# Changes at the interface of a minibinder for MraZ

Target, the bacterial transcriptional regulator MraZ: MNGFLGRYEHQMDEKGRVSLPSAFRRAVKGDRFVLLQWEPPYLTLFTPEVWGEVQARLVDFRKSERGAWHHVREILSTAVEVGPDKQGRILVPSWLQESANLGGTVLLNGNIDRIEIWDPATYDTTVRKAAGADLAQVAHRIFG

Starting binder, 64 residues: SNLSPEERARLEKELAELEAAMLEMAEEFRTKYPGKEEAPGYKELAAENKKFHARSKEIRRLLA

This is the structural model for those sequences.
């Protein structure tokens, strides 16, 4: 399976359209995604296949964690289905643009089974601050 | 750096306050306004959000 890999900076136009990187379009066969704010401060773009897996887990969570479901309701209320147009662009709704502080240049980050959309300055401060730690230690925990 | 310690501290405090306010606005956009871009108050909140982000970017440039 070819996951989404790499980090790209593209321009978002005044209406909220942004080109998906060609590498990401080549990594997926479908032309539909689910866009939402899964985890602030960035947006997440799921393929239909991964979204189906997420939905199954959410249904199980509702059965076992009924008291916490209102948090999931908030996340789900942001979700829209989007697909690239003929020029390979997706439309980010205005309220998602604002909630993720997107405007002008946006950073599209391949995150293996999903795509993230970030404000570049927020990405830099969040990722640099968190990843300034011992990368060798993290790699060891993953590979052993 | 051209900033005195006092100037740097003042800008860092302003940035922290802006970031807290922007976080609250971001939550409002994702909870109150999905599908409601034409709702009363939306344009005013979006304009305020833009001003806060513009100022925060300016402060980050000055602190760089």
């Amino acid at each position: 399976m070819n996951g989404f890999l790499g980090r790209y900076e593209h321009q978002m136009d005044e209406k909220g359209r942004v080109s998906l990187p060609s590498a990401f379009r080549r990594a997926v066969k479908g032309d539909r995604f689910v866009l939402l704010q899964w985890e602030p401060p960035y947006l997440t773009l799921f393929t239909p296949e991964v979204w189906g897996e997420v939905q199954a887990r959410l249904v199980d969570f509702r059965k076992s964690e009924r008291g916490a479901w209102h948090h999931v309701r908030e996340i789900l209320s942001t979700a829209v289905e989007v697909g690239p147009d003929k020029q390979g662009r997706i439309l980010v709704p205005s309220w998602l643009q604002e909630s993720a502080n997107l405007g002008g240049t946006v950073l599209l980050n391949g995150n293996i089974d999903r795509i993230e959309i970030w404000d570049p300055a927020t990405y830099d401060t969040t990722v640099r601050k968190a990843a300034g730690a011992d990368l060798a230690q993290v790699a060891h925990r993953i590979f052993g | 750096s051209n900033l005195s310690p006092e100037e740097r501290a003042r800008l860092e405090k302003e940035l922290a306050e802006l970031e807290a306010a922007m976080l609250e606005m971001a939550e409002e956009f994702r909870t109150k306004y999905p599908g409601k871009e034409e709702a009363p108050g939306y344009k005013e909140l979006a304009a305020e959000n833009k001003k806060f982000h513009a100022r925060s970017k300016e402060i980050r440039r000055l602190l760089a």

The site centred on a helical stretch of MraZ carrying Ser94, Trp95, Gln97, Glu98 and Ser99, followed by a loop containing Asn101, Leu102 and Gly103. It offered an aromatic ring, a negative charge and several hydrogen-bonding groups, which the binder met with two helices and their connecting loop.

All structures and binding effects described here came from computation, not experiment. Each mutant was compared with the reference, the best design up to that point.

## p.Asn49Arg

The p.Asn49Arg mutant was built from the starting design and was predicted to be the stronger binder. In the binder's second helix, Asn49 had hydrogen-bonded to target Glu98. The longer, positively charged arginine formed a salt bridge with that glutamate and hydrogen-bonded to target Asn101 and the Leu102 backbone. Elsewhere, binder Arg30 paired with target Glu74, and binder His53 gained hydrogen bonds to target Asp119 and the Asn101 backbone. This mutant became the reference.

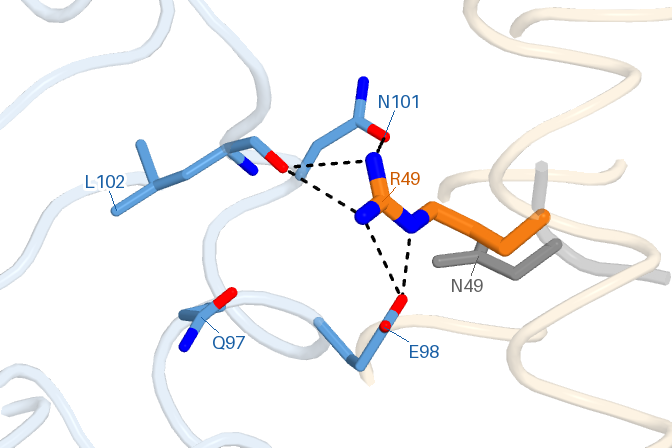
The p.Asn49Arg change, with the old side chain gray, the new one orange, and target Gln97, Glu98, Asn101 and Leu102 blue. Dashes in these pictures mark polar contacts in a single prediction; a bond that most other predictions lack is treated as absent in the text.

## p.Arg49His

Next came p.Arg49His, which hurt predicted binding. Histidine still hydrogen-bonded to target Glu98 and Asn101, but lost the salt bridge and the bond to the target's Leu102 backbone. Binder Arg30 also lost its salt bridge. Shorter and mostly neutral, histidine probably lacked the necessary reach and charge.

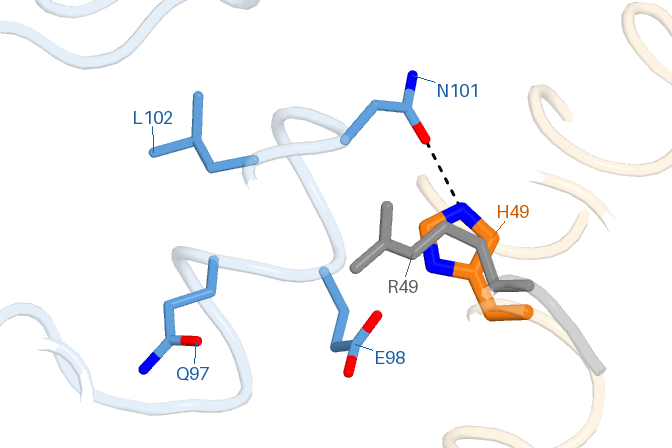
The p.Arg49His change beside target Glu98, Asn101 and Leu102.

## p.Arg60Gly

Following p.Arg60Gly, the binder was expected to bind more weakly. Arg60, late in the second helix, had rested against target Ala121. Glycine made no lasting contact, and binder Arg30's salt bridge disappeared. Glycine's flexibility may also have loosened the helix.

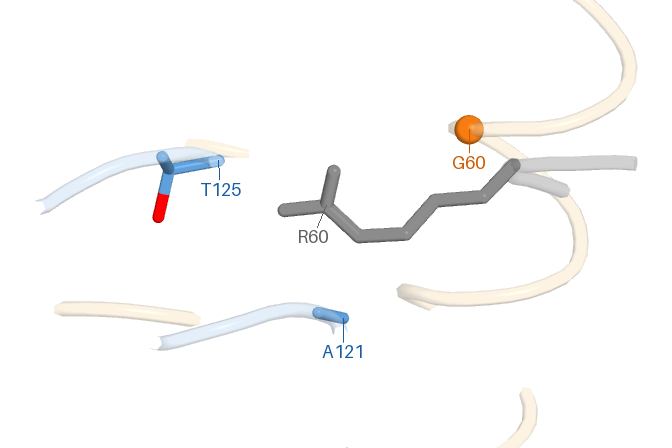
The p.Arg60Gly change near target Ala121 and Thr125.

## p.Phe29Met

Built from the reference, p.Phe29Met was computed to be a much weaker binder. Phe29, in the first helix, had lain against target Glu98 and Ser99, and the mutant could not be placed reliably on MraZ. Since methionine is also hydrophobic, the ring's shape and rigidity probably mattered.

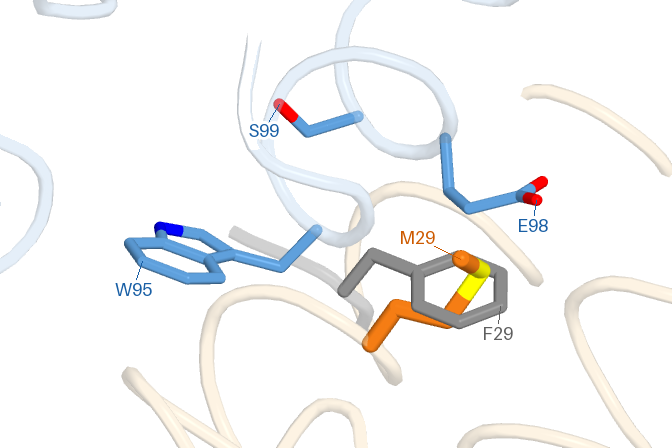
The p.Phe29Met change laid onto the earlier pose, with target Trp95, Glu98 and Ser99.

## p.Gly35Val

The p.Gly35Val change greatly hurt predicted binding. Gly35, in the binder's loop, had only grazed target Trp95, yet the mutant gave no dependable complex. The loop may have needed a backbone conformation easy for glycine but strained for branched valine.

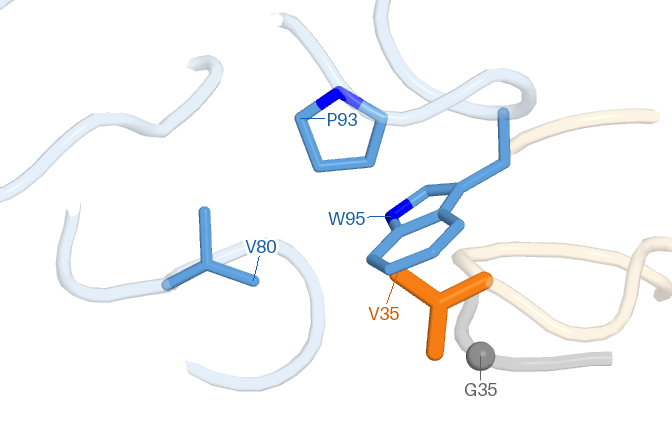
The p.Gly35Val change laid onto the earlier pose, with target Val80, Pro93 and Trp95.

## p.Pro34Gly

After p.Pro34Gly, modelled binding was weaker. The loop proline had nestled against target Ser77, Thr78 and Trp95, whereas glycine merely brushed the last two. Binder Arg30, Glu37 and His53 also lost contacts. Proline plausibly supplied both packing surface and stiffness.

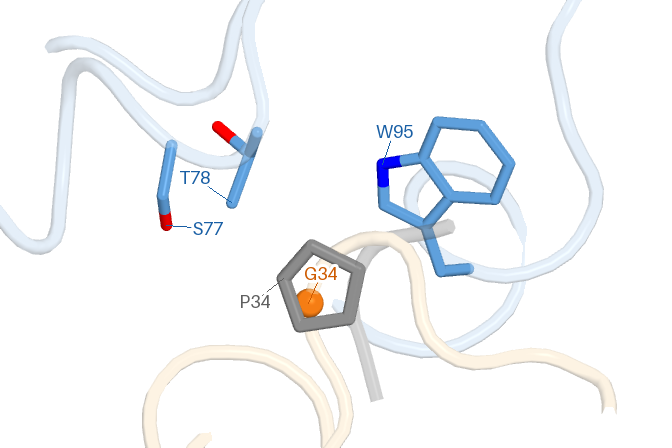
The p.Pro34Gly change beside target Ser77, Thr78 and Trp95.

## p.Met22Gln

The p.Met22Gln mutant was predicted to be a much stronger binder than the reference. Met22, in the first helix, had scarcely reached target Asn101. Glutamine packed against it and formed a hydrogen bond, although binder Pro34 lost contact with target Ser77. Matching one amide with another probably explained the gain, and the change was kept.

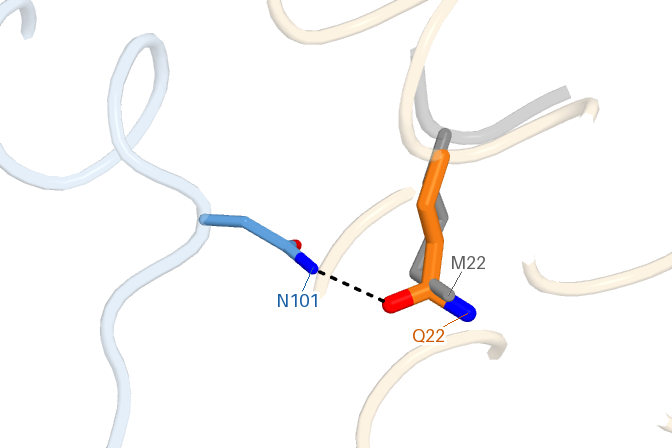
The p.Met22Gln change beside target Asn101.

## p.Ala46Ser/p.Lys50Arg

The pair p.Ala46Ser/p.Lys50Arg helped predicted binding. In the second helix, serine's hydroxyl hydrogen-bonded to target Glu98, where alanine had only packed. Arginine preserved lysine's salt bridge to that glutamate and added a hydrogen bond to target Gln97. Both changes were carried forward, though their separate contributions were unknown.

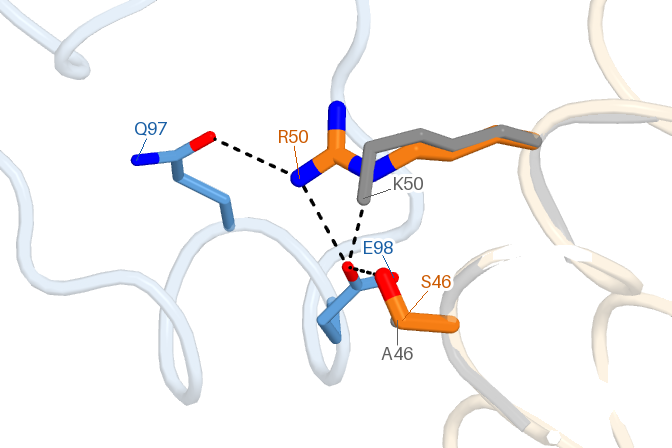
The p.Ala46Ser/p.Lys50Arg changes beside target Gln97 and Glu98.

## p.Phe29Lys/p.Tyr33Asn

Following p.Phe29Lys/p.Tyr33Asn, the binder was expected to bind far more weakly. It lost the ring lying on target Glu98 and Ser99, along with a loop tyrosine that skimmed target Trp95. No reliable arrangement emerged, and neither change could be blamed alone.

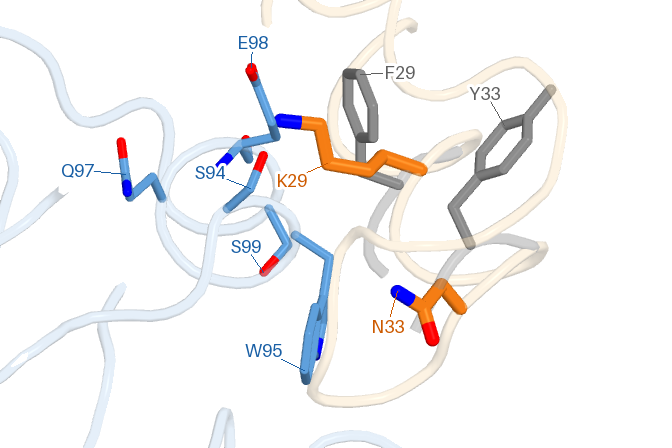
The p.Phe29Lys/p.Tyr33Asn changes laid onto the earlier pose, with target Trp95, Glu98 and Ser99.

## p.Leu23Ala

Made from the reference, p.Leu23Ala was by far the weaker binder in the prediction. Leu23, in the first helix, had made no persistent target contact, and alanine only grazed target Asn101. However, binder Gln22 lost its hold on Asn101, and binder Phe29 left target Ser99, while binder Ala26 and Arg30 gained contacts. Leucine may have helped seat the helix.

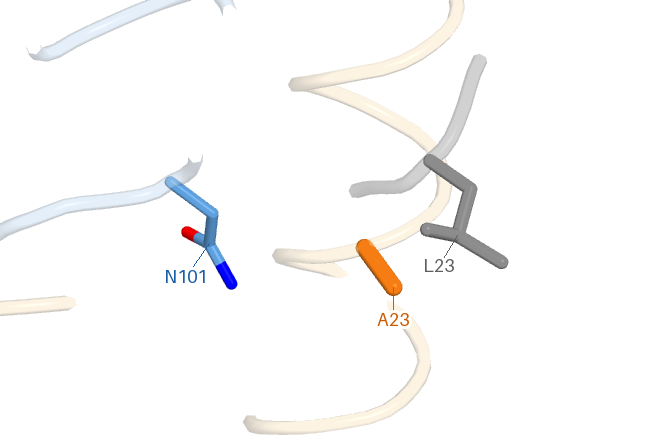
The p.Leu23Ala change near target Asn101.

## p.Phe29Lys/p.Arg49Gln

Together, p.Phe29Lys/p.Arg49Gln severely hurt computed binding. The changes removed both the aromatic ring and a positive charge that had engaged target Glu98. The binder's placement became uncertain, and either loss could have contributed.

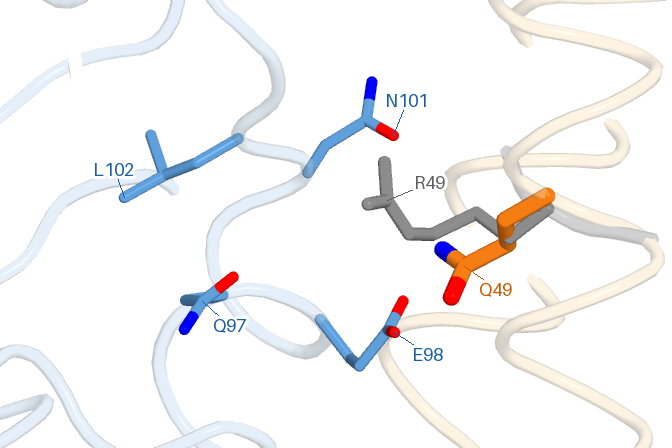
The p.Arg49Gln change laid onto the earlier pose, with target Glu98, Asn101 and Leu102.

## p.Thr31Ser

After p.Thr31Ser, predicted binding was weaker. Neither the reference's threonine nor the new serine, in the first helix, steadily touched MraZ, and binder Arg30 gained contacts with target Ser99. The contacts did not explain this result.

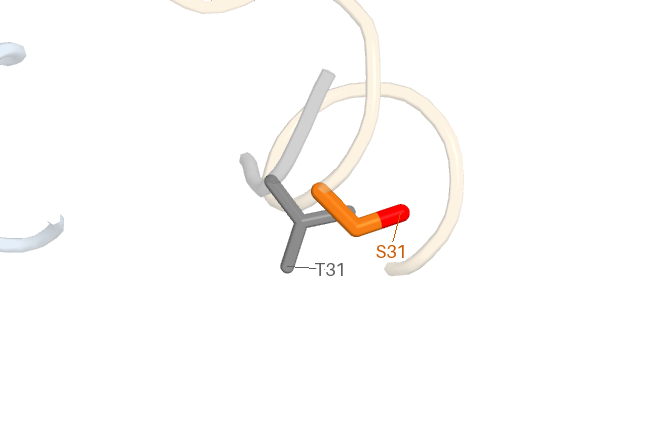
The p.Thr31Ser change, with no target residue close enough to draw.

## p.Glu37Leu/p.His53Arg

The p.Glu37Leu/p.His53Arg mutant was modelled as a much weaker binder. In the binder's loop, leucine lost glutamate's packing against target Ser94 and Trp95. In the second helix, arginine gave up histidine's hydrogen bonds to target Asn101 and Asp119, bonding instead to the target's Gly103 backbone. Binder Gln22, Pro34 and Tyr42 also lost contacts, suggesting a widespread disturbance.

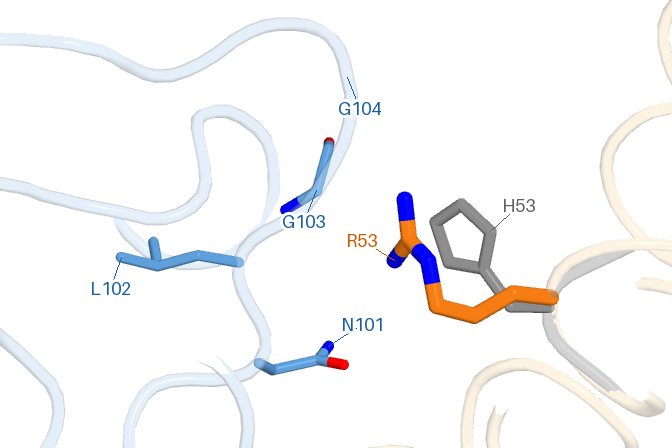
The p.His53Arg change near target Asn101 and Gly103, with the old binder laid onto the new pose.

## p.Glu37Tyr

Next came p.Glu37Tyr, which greatly hurt predicted binding. The loop glutamate had fitted against target Ser94 and Trp95, but with tyrosine no convincing complex formed. Although aromatic rings often pack well against tryptophan, this one may have been too bulky.

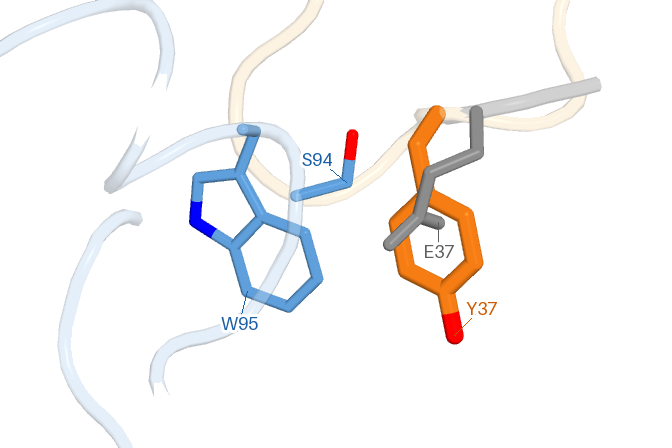
The p.Glu37Tyr change laid onto the earlier pose, with target Ser94 and Trp95.

## p.Arg49Tyr

Following p.Arg49Tyr, computed binding was far weaker. Tyrosine hydrogen-bonded to the target backbone at Gln97 and Leu102, but lost arginine's salt bridge to target Glu98 and its contacts with target Asn101. Binder Gln22 also released Asn101. New contacts from binder Ala26 and Arg30 apparently could not compensate.

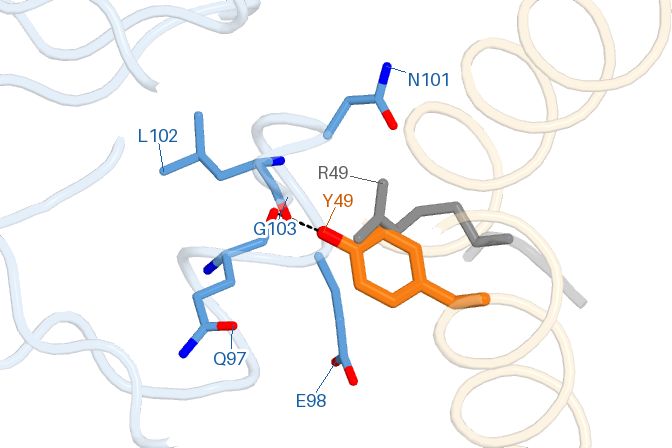
The p.Arg49Tyr change beside target Gln97, Glu98, Asn101 and Leu102.

## p.Phe29Asn

Derived from the reference, p.Phe29Asn was predicted to be a far weaker binder. It had no well-defined position on MraZ. A small polar amide presumably could not replace the broad ring against target Glu98 and Ser99.

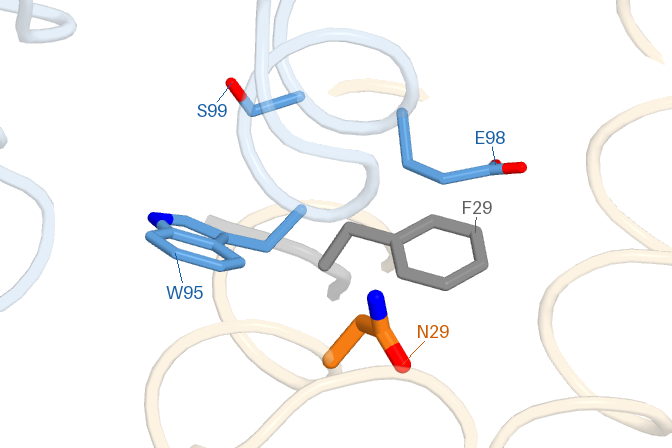
The p.Phe29Asn change near target Trp95, Glu98 and Ser99.

## p.Phe29Arg/p.Arg50Gln

The combination p.Phe29Arg/p.Arg50Gln sharply reduced modelled binding. It removed the same ring, together with the arginine that had linked target Gln97 and Glu98. Despite a new positive charge at binder position 29, no trustworthy complex resulted, and the two effects could not be separated.

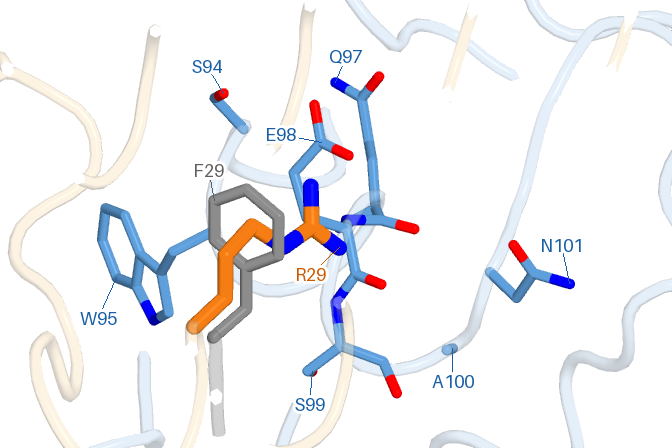
The p.Phe29Arg change laid onto the earlier pose, with target Trp95, Glu98 and Ser99.

## p.Glu37Asp/p.Ser46Asp

After p.Glu37Asp/p.Ser46Asp, the binder was expected to bind much more weakly. Its placement was unresolved. The shorter Asp37 may have missed target Ser94 and Trp95, while Asp46 may have repelled target Glu98, to which serine had hydrogen-bonded.

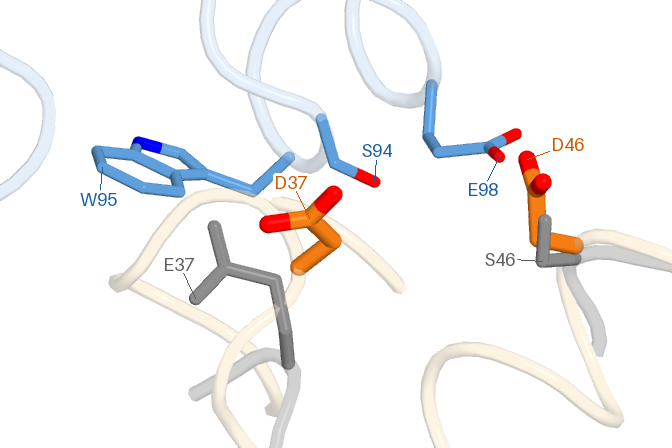
The p.Glu37Asp/p.Ser46Asp changes laid onto the earlier pose, with target Ser94, Trp95 and Glu98.

## The design carrying p.Met22Gln/p.Ala46Ser/p.Asn49Arg/p.Lys50Arg

The best design, predicted to bind far more strongly than the start and with a confidently modelled interface, was: SNLSPEERARLEKELAELEAAQLEMAEEFRTKYPGKEEAPGYKELSAERRKFHARSKEIRRLLA

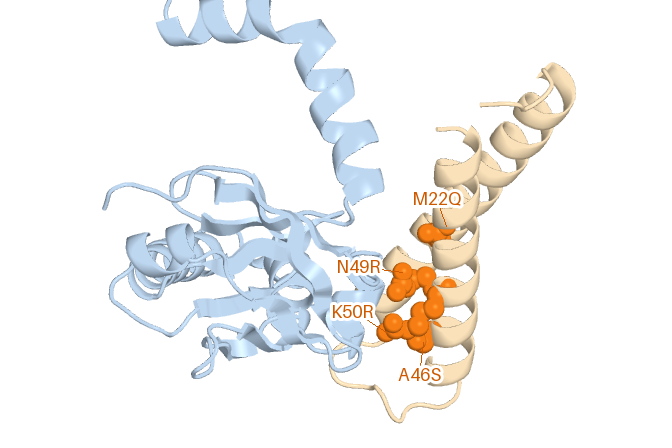
The whole final complex, with MraZ pale blue, the binder pale orange, and side chains differing from the start as orange spheres.

The predictions favored a polar network around target Glu98 and Asn101. The binder's long, positive Arg49 reached both. On the binder, Ser46's hydroxyl and Arg50's charge served the glutamate, while Gln22's amide and His53's ring served the asparagine. Packing came from the binder's aromatic Phe29 against target Glu98 and Ser99, and from its Pro34, Glu37 and Tyr42 around target Trp95, although Tyr42 was never varied.

The predictions also favored keeping binder Leu23, Thr31, Gly35 and Arg60, despite their limited or absent contact with MraZ. They disfavored giving up the ring at binder position 29, exchanging Arg49 for an uncharged residue, and altering the loop's proline, glycine or glutamate. Less certainly, they argued against placing a negative charge beside target Glu98.